# Reading the interface between a minibinder and a CoA-binding domain

Our target is a bacterial CoA-binding domain-containing protein, and the sequence we use may be just one domain of it. The site combines helices and loops, with methionines and phenylalanines lying among positively charged side chains. Every structure and binding effect here is computed, and none has been measured.

Here is the target: MVFPIKRKNINLKKKKLKIMKDTIQEFLEDKKVAIVGASANKENFGLYLTKELSKKAYQVIPVNPKCKEVENIPCVPTVKDLPEDVHSVILAVPPTRTEEIVDQCIGTPIKRVWMIRGMGRGAYSESAHQLCRENKIDVVYGFCPMMFYGAGMHKFHFWLRKTFARLPAEFQLAVN

And here is the starting minibinder, 64 residues long: SLEENRKNFVQQIIEFAKGLRELIEKVKDLPKEEQIKIVKAYINYSFDQLIAFYEVYFLDEEDE

Here is the predicted structure of the unmutated complex.
């Protein structure tokens, strides 16, 4: 074999970027989407996502075991309780919860998860990402969903913080 | 299309600038050390995504 390692690594990188692009497009085209971590708290980013995606004619299903409804939409307790035709899940939770939620997605009709980008790490978990790879669940990471669904990335950070003077341990800021 | 991706990229830069202006105004009364931490976090947050957008949407378009 005469192919240099450098050329093979470039082709692998291009393949990963293509998968990311296609997965984002699949999220945008799928009109049914679950949002994990949505609550009735007016400063909750999941609430903001629920409102904004609903305005754009997406059918949003909030996932929260502690909440009966979000914006007059009934919640389901876990991702295992989602209707069979829900394939897209946005995770608006801390990274420690992301692995637990991804584990629950295994064996369900879920095909793709969006681990949101916040001012810290947001929802991203390397171990959860590895679980998704092992179970053929496509992952979007590194992006705030509003960069593609709505008005842009900048509004995300103000909706998640009551005070900017208390910086949490790395990533609580992005999802609380 | 490539032209639409260019427009979207430029729009995200505009949204970054809007966000930075809003953030500076909102944190102006905090201690300076906290202002720096928050502004730095927003800049890192924004540029990581702008770089990722460029890689995802422009690197692949060249070959298609």
């Amino acid at each position: 074999m005469v192919f240099p390692i450098k050329r093979k690594n470039i082709n692998l990188k291009k393949k990963k970027l293509k998968i990311m692009k296609d997965t984002i497009q699949e999220f945008l085209e799928d009109k049914k989407v679950a949002i994990v971590g949505a609550s009735a708290n007016k400063e909750n980013f999941g609430l903001y996502l629920t409102k904004e995606l609903s305005k754009k004619a997406y059918q949003v299903i909030p996932v929260n075991p502690k909440c009966k409804e979000v914006e007059n939409i009934p919640c389901v307790p876990t991702v295992k309780d989602l209707p069979e035709d829900v394939h897209s899940v946005i995770l608006a939770v801390p990274p420690t919860r992301t692995e637990e939620i991804v584990d629950q997605c295994i064996g369900t009709p879920i095909k793709r998860v969006w681990m949101i980008r916040g001012m810290g790490r947001g929802a991203y978990s390397e171990s959860a990402h590895q679980l998704c790879r092992e179970n053929k669940i496509d992952v979007v990471y590194g992006f705030c969903p509003m960069m593609f669904y709505g008005a842009g990335m900048h509004k995300f950070h103000f909706w998640l913080r009551k005070t900017f003077a208390r910086l949490p341990a790395e990533f609580q800021l992005a999802v609380n | 299309s490539l032209e639409e991706n260019r427009k979207n990229f430029v729009q995200q830069i505009i949204e970054f600038a809007k966000g930075l202006r809003e953030l500076i105004e909102k944190v102006k009364d905090l201690p300076k050390e906290e202002q720096i931490k928050i502004v730095k976090a927003y800049i890192n947050y924004s540029f990581d995504q702008l770089i990722a957008f460029y890689e995802v949407y422009f690197l692949d378009e060249e070959d298609e």

The binder meets the site mainly with two helices. A script chooses the substitutions, and each mutant is built on and compared with the best design so far, which we call the current lead.

## Helix 2 and its surroundings

We begin with Lys37 to His and Leu50 to Gln, for which predicted binding is far lower. Both sit in helix 2. Binder Lys37 has no lasting target contact, while Leu50 rests against target Met153. The mutant cannot be placed reliably, so we have no new contacts to read. A polar glutamine may disturb hydrophobic packing, but we cannot separate the two substitutions.

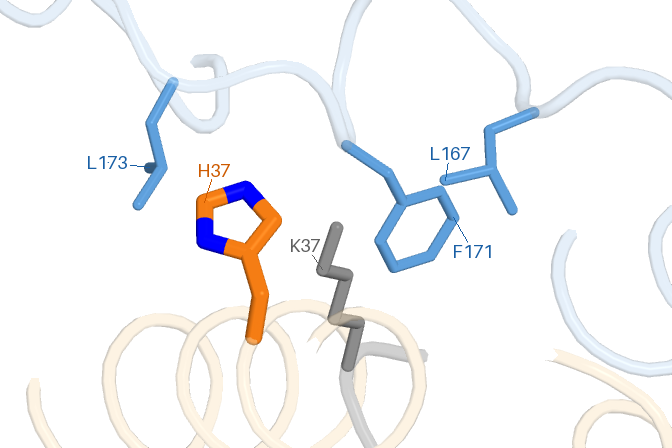
Binder Lys37 to His, with the old side chain gray, the new one orange, and target Leu167, Phe171 and Leu173 blue. Each close-up shows one of several predicted models, with close polar atoms joined by dashes; the text goes by what most predictions agree on, which may be fewer bonds.

With Lys26 to Glu and Asp48 to Asn in place, the target is predicted to be engaged far worse than by the current lead. Position 26 in helix 1, previously without a steady partner, gains a salt bridge to target Arg161. In helix 2, the neutral asparagine gives up the aspartate's salt bridge to target Arg117. One reading is that the lost charge pair matters much more than the new one.

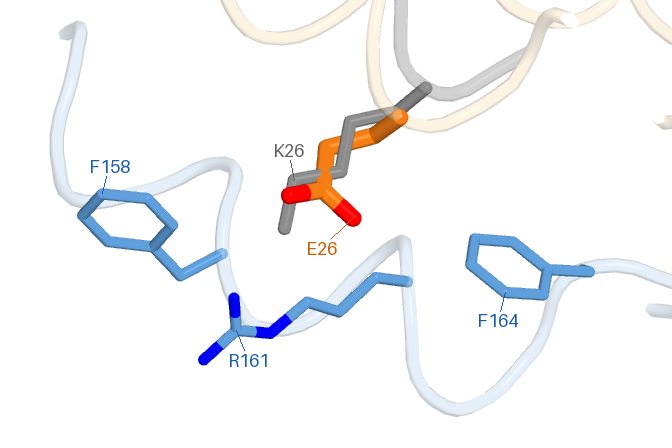
Binder Lys26 to Glu, with target Phe158, Arg161 and Phe164.

Glu55 to Ala with Tyr57 to Trp is likely a large setback. Late in helix 2, the alanine only grazes target Leu17, where the glutamate used to rest. The tryptophan keeps the tyrosine's contacts with target Lys21 and Phe148 and adds Ile24, but binder Val56 loses target Met20. So a mutant can pick up new contacts and still fare badly.

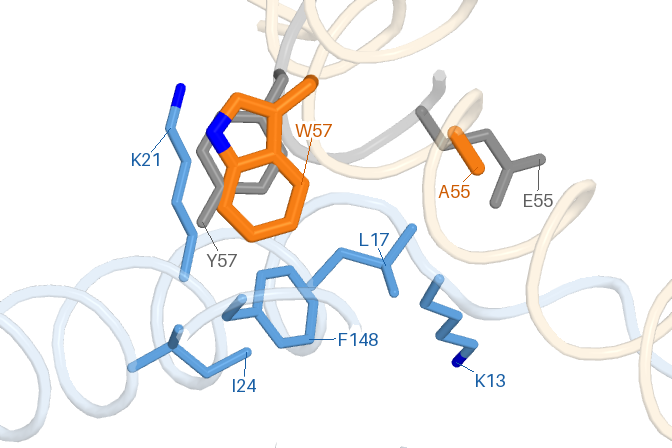
Binder Tyr57 to Trp and Glu55 to Ala, with target Leu17, Lys21, Ile24 and Phe148.

For Tyr45 to Leu with Glu64 to Arg, the computed result is impaired binding. The tyrosine in helix 2 spreads across target Arg117, Gly118, Met119 and Phe156, whereas leucine reaches only Arg117 and Gly118. Binder position 64, at the tail, holds no steady contact either way, which makes the missing ring the likelier cause.

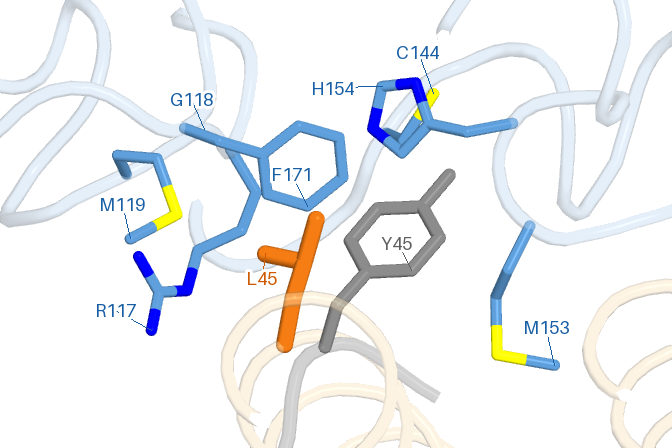
Binder Tyr45 to Leu, with target Arg117, Gly118 and Met119.

## Around target Phe148 and Leu17

Judged against the current lead, Tyr57 to Phe with Leu59 to Val confers essentially no change in predicted binding. The phenylalanine retains target Lys21 and Phe148 and adds Ile24, while the valine lets go of target Lys14 and Leu17. Apparently both the tyrosine's hydroxyl and the leucine's reach can be spared. A tie is not carried forward, so the starting design stays.

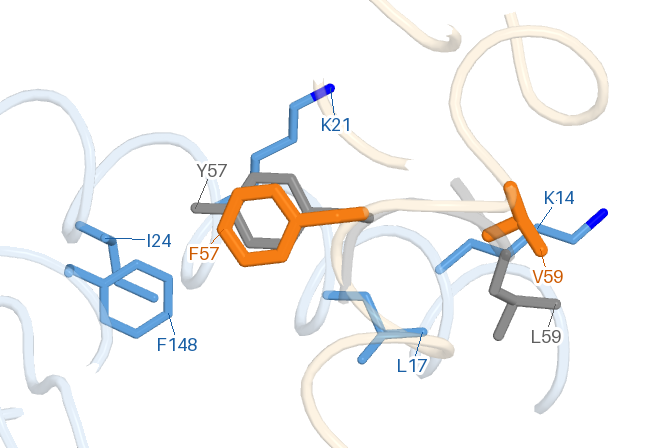
Binder Tyr57 to Phe and Leu59 to Val, with target Lys14, Leu17, Lys21 and Phe148.

Now Leu23 to Lys with Phe53 to Leu: modelled binding deteriorates. In helix 1, a leucine that brushes target His157 becomes a lysine close to target Arg161, where repulsion is plausible. Binder Leu53 keeps the ring's partners, target Met147 and Phe148, and adds Phe143, yet binder Gln12, Leu50 and Val56 all lose packing. Either substitution could be responsible.

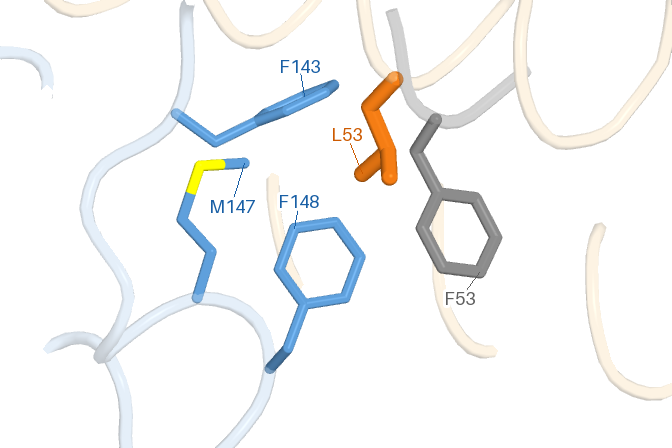
Binder Phe53 to Leu, with target Phe143, Met147 and Phe148.

For Ala41 to Ile with Tyr57 to Val, expected binding is lower. In helix 2, the isoleucine turns a glancing contact with target Met119 into real packing and also reaches Leu173. The valine, however, hardly reaches target Lys21 and Phe148. Losing the ring there may cost more than the isoleucine supplies.

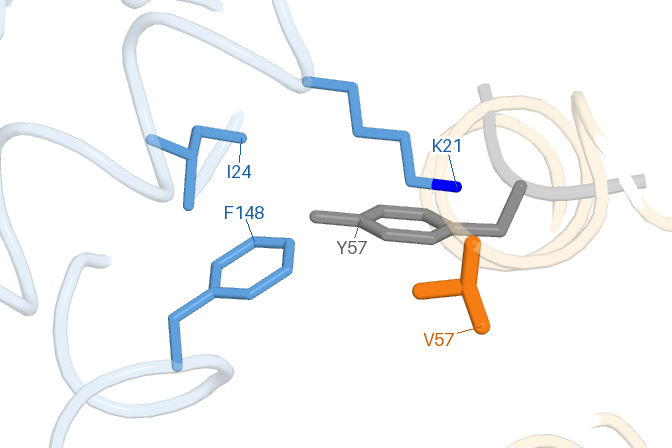
Binder Tyr57 to Val, with target Lys21, Ile24 and Phe148.

With Phe16 to Val and Leu59 to Ala, the target is predicted to be engaged about as well as by the current lead. The valine in helix 1 meets target Met153, where the phenylalanine had no steady contact, and binder Leu50 loses that same methionine. The alanine releases target Lys14 and Leu17, again suggesting that binder Leu59 contributes little.

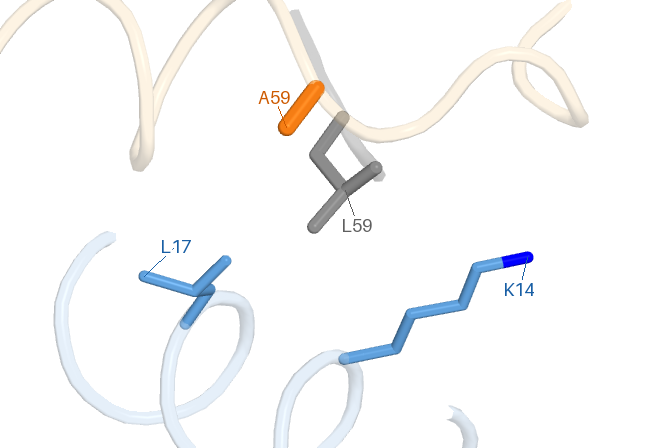
Binder Leu59 to Ala, with target Lys14 and Leu17.

Phe53 to Trp with Glu55 to Met is likely a severe setback. In the current lead, the phenylalanine lies against target Met147 and Phe148, and the glutamate against target Leu17. The mutant yields no trustworthy arrangement on the target. Tryptophan might be too bulky, or the lost negative charge might matter, but we have no contacts to check.

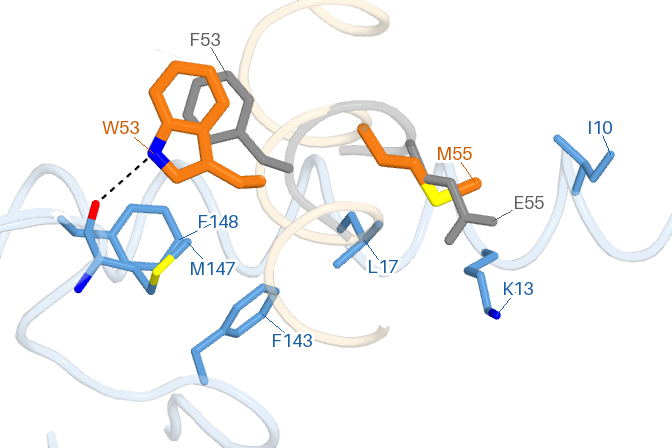
Binder Phe53 to Trp and Glu55 to Met, with target Leu17, Phe143, Met147 and Phe148.

The prediction for Lys37 to Phe with Tyr57 to Gly is greatly impaired binding. Here too the complex is too uncertain to inspect. Binder Lys37 has no steady contact to lose, whereas glycine removes the ring that meets target Lys21 and Phe148. Glycine also tends to destabilize helices, which could add to the damage.

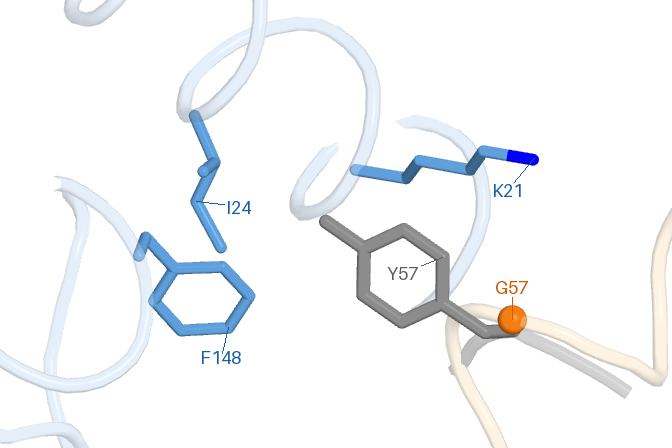
Binder Tyr57 to Gly, with target Lys21, Ile24 and Phe148.

## Along helix 1

Against the current lead, Phe16 to Trp with Glu22 to Lys confers diminished binding in the model. The tryptophan gains a contact with target Met153. The glutamate skims target His154 and Phe158, and its replacement skims His154 and His157. These contacts do not explain the loss.

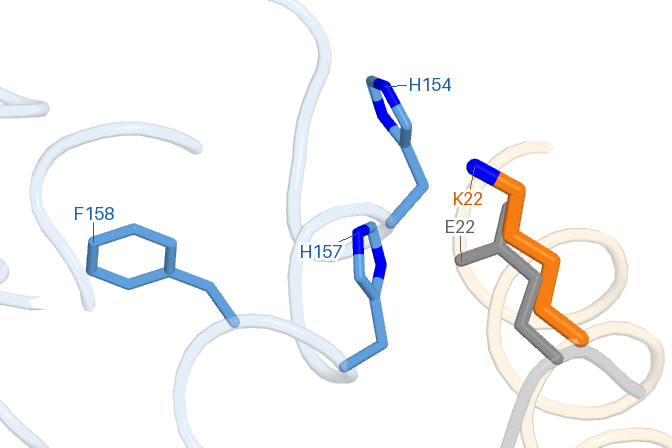
Binder Glu22 to Lys, with target His154, His157 and Phe158.

Next, Glu15 to Ile with Glu22 to Ala: predicted binding holds about steady. Binder position 15 trades a hydrogen bond to target His154 for packing against Met153 and Phe156 and a backbone hydrogen bond to His157. Position 22 goes from glancing contacts to resting on target Arg161. The whole binder shifts, so we seem to be seeing a different fit of similar quality.

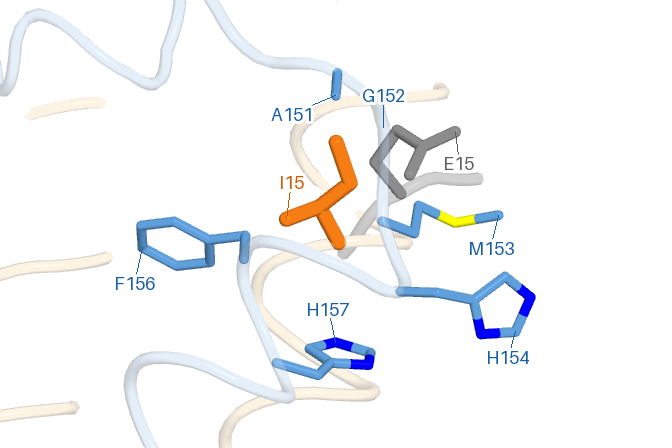
Binder Glu15 to Ile, with target Met153, His154, Phe156 and His157.

For Lys26 to Leu with Glu55 to Asp, computed binding is roughly steady. The leucine finds target Phe158 and Arg161, where the lysine had no steady partner. Over in helix 2, the aspartate nearly loses target Leu17, just as alanine did. That contact alone therefore seems unlikely to explain the earlier loss, and keeping the negative charge may matter more.

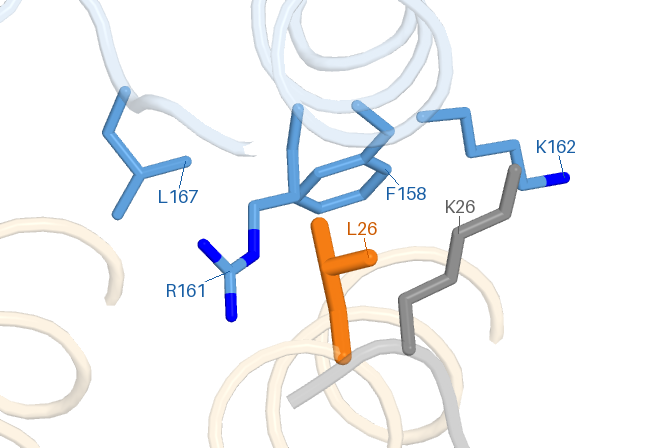
Binder Lys26 to Leu, with target Phe158 and Arg161.

## The end and middle of helix 2

With Asp60 to Ser and Glu64 to Asp in place, the target is predicted to be engaged better than by the current lead. Binder Asp60 only brushes target Lys18 and Lys21, while the serine settles against target Leu17, which binder Leu59 releases. Position 64 still has no steady contact. Serine is the more plausible contributor, although no mutant isolates it. Both substitutions are carried forward into the new current lead.

Notice that binder Leu50 also loses target Met153 here, so that contact appears dispensable.

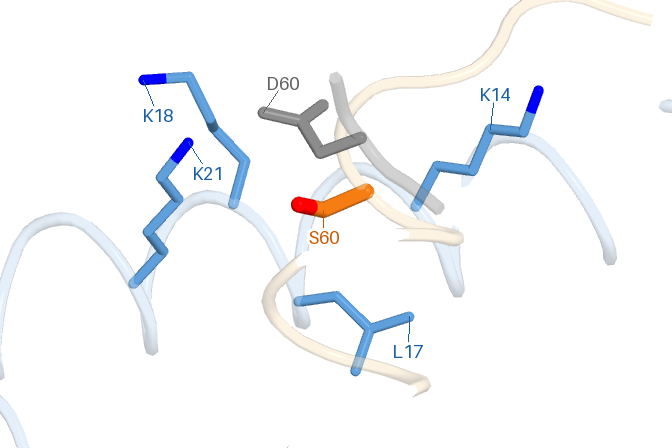
Binder Asp60 to Ser, with target Leu17, Lys18 and Lys21.

Ala41 to Phe with Gln49 to Glu is likely a major setback. Binder Gln49 nestles among target Arg117, Phe143 and Met147 and hydrogen-bonds to the backbone of Cys144. Glutamate keeps a bond there and adds salt bridges to target Arg117 and Lys155, but loses Phe143. The phenylalanine reaches target Ala174 and Val175, where alanine only grazed Met119 and Phe171, and the binder shifts. Partly burying a charge may be costly, or the new ring may displace the helix.

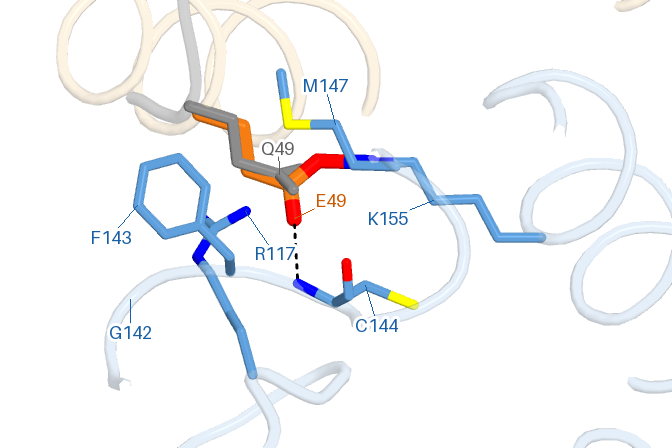
Binder Gln49 to Glu, with target Arg117, Phe143, Cys144, Met147 and Lys155.

For Ala52 to Arg with Tyr57 to Arg, the model gives sharply impaired binding. Binder position 52 still touches target Phe143, and position 57 keeps target Phe148 but loses Lys21. Long positive side chains probably suit this patch poorly, since it is hydrophobic and flanked by target Lys21 and Arg117.

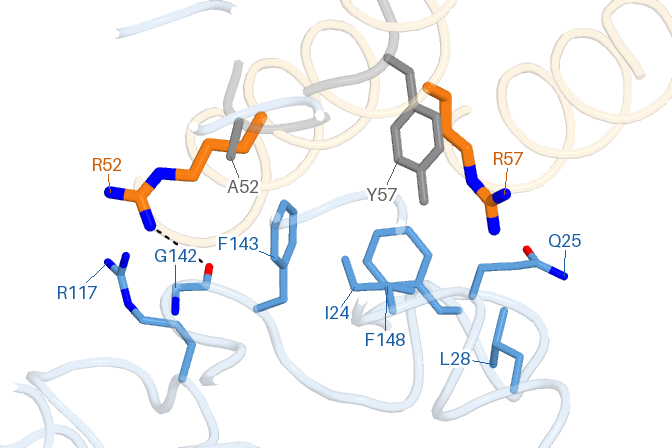
Binder Ala52 to Arg and Tyr57 to Arg, with target Arg117, Phe143 and Phe148.

## The target stretch from Phe143 to His154

Judged against the current lead, Glu15 to Arg with Asn44 to Glu confers improved predicted binding. Going in, binder Glu15 lies against target Gly152 and Met153. The arginine hydrogen-bonds to the target backbone at Met146, Met147, Gly150 and Gly152, lies along Ala151, Gly152 and His154, and bonds backbone to backbone with His154. Binder Gln12 and Tyr42 also gain hydrogen bonds to that histidine.

Arginine's tip donates hydrogen bonds in several directions, which suits backbone carbonyls in a way that a carboxylate cannot. Position 44 in helix 2 merely skims target Arg117 before and after, so the contacts point to the arginine, though the gain belongs to the pair. Both substitutions join the current lead.

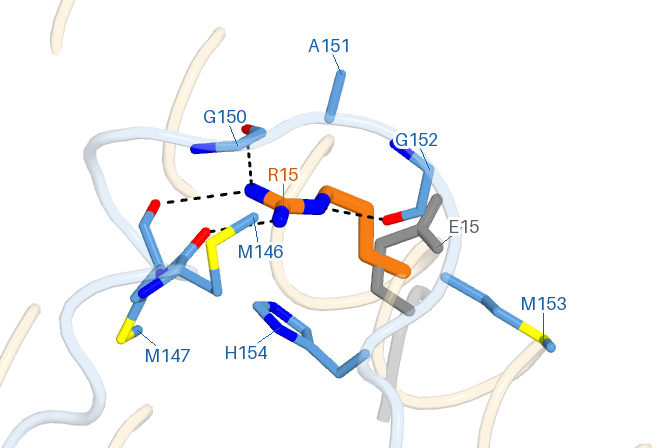
Binder Glu15 to Arg, with target Met146, Met147, Gly150, Gly152 and His154.

Now Arg15 to Glu with Phe16 to Tyr: predicted binding deteriorates steeply. The arginine's backbone network disappears, and binder position 16 leaves target His154, so that both new side chains rest on target Met153. Binder Gln12 also loses its bond to the histidine. This fits an important role for arginine, although the tyrosine may share the blame.

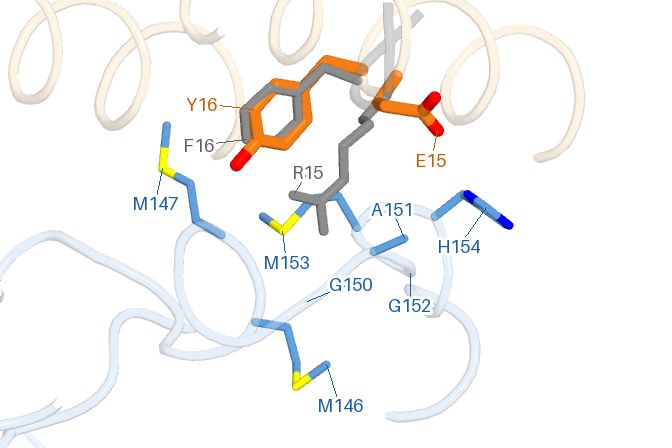
Binder Arg15 to Glu and Phe16 to Tyr, with target Met147, Gly152, Met153 and His154.

For Gln49 to Ile with Ser60 to Trp, expected binding is far lower. No dependable placement emerges, so we can reason only from the old contacts. An isoleucine side chain cannot make the glutamine's hydrogen bond to target Cys144, and tryptophan may crowd the spot where serine meets target Leu17. Neither substitution is kept.

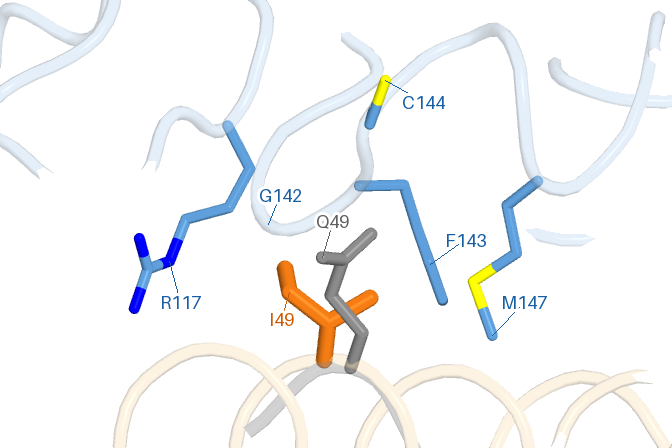
Binder Gln49 to Ile, laid onto the earlier design's pose, with target Arg117, Phe143, Cys144 and Met147.

## The whole interface

The best design overall carries Glu15 to Arg, Asn44 to Glu, Asp60 to Ser and Glu64 to Asp. It is predicted to bind far better than the starting design, and its interface is modelled with confidence.

Here is its sequence: SLEENRKNFVQQIIRFAKGLRELIEKVKDLPKEEQIKIVKAYIEYSFDQLIAFYEVYFLSEEDD

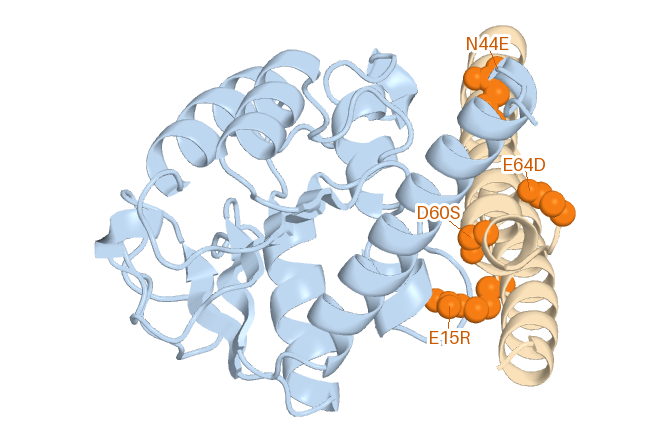
The final complex, with the target pale blue, the binder pale orange, and side chains that differ from the start as orange spheres.

So what does this target want? Because the substitutions come in pairs, each preference is an inference. On binder helix 1, the predictions favor arginine at position 15, offering hydrogen bonds to the target backbone between Met146 and Gly152, supported by binder Gln12.

In the middle of helix 2, they favor a broad aromatic side chain at 45, a negative charge at 48 and a neutral glutamine at 49, all gathered around target Arg117. Further along, they favor binder Ala52, Phe53 and Val56 against the hydrophobic surface around target Phe143 and Phe148, with tyrosine or phenylalanine at 57, an acidic residue at 55 and a small serine at 60. Binder position 59 tolerates smaller side chains, and positions 44 and 64 show little direct involvement.

The predictions argue against tryptophan at binder positions 53, 57 or 60, against removing the ring at 45, 53 or 57, and against adding positive charge beside the target's lysines and arginines. They also give no reason to trade an established fit for a new salt bridge. What they favor is keeping helix 2 seated while helix 1 supplies hydrogen-bond donors to the target's backbone.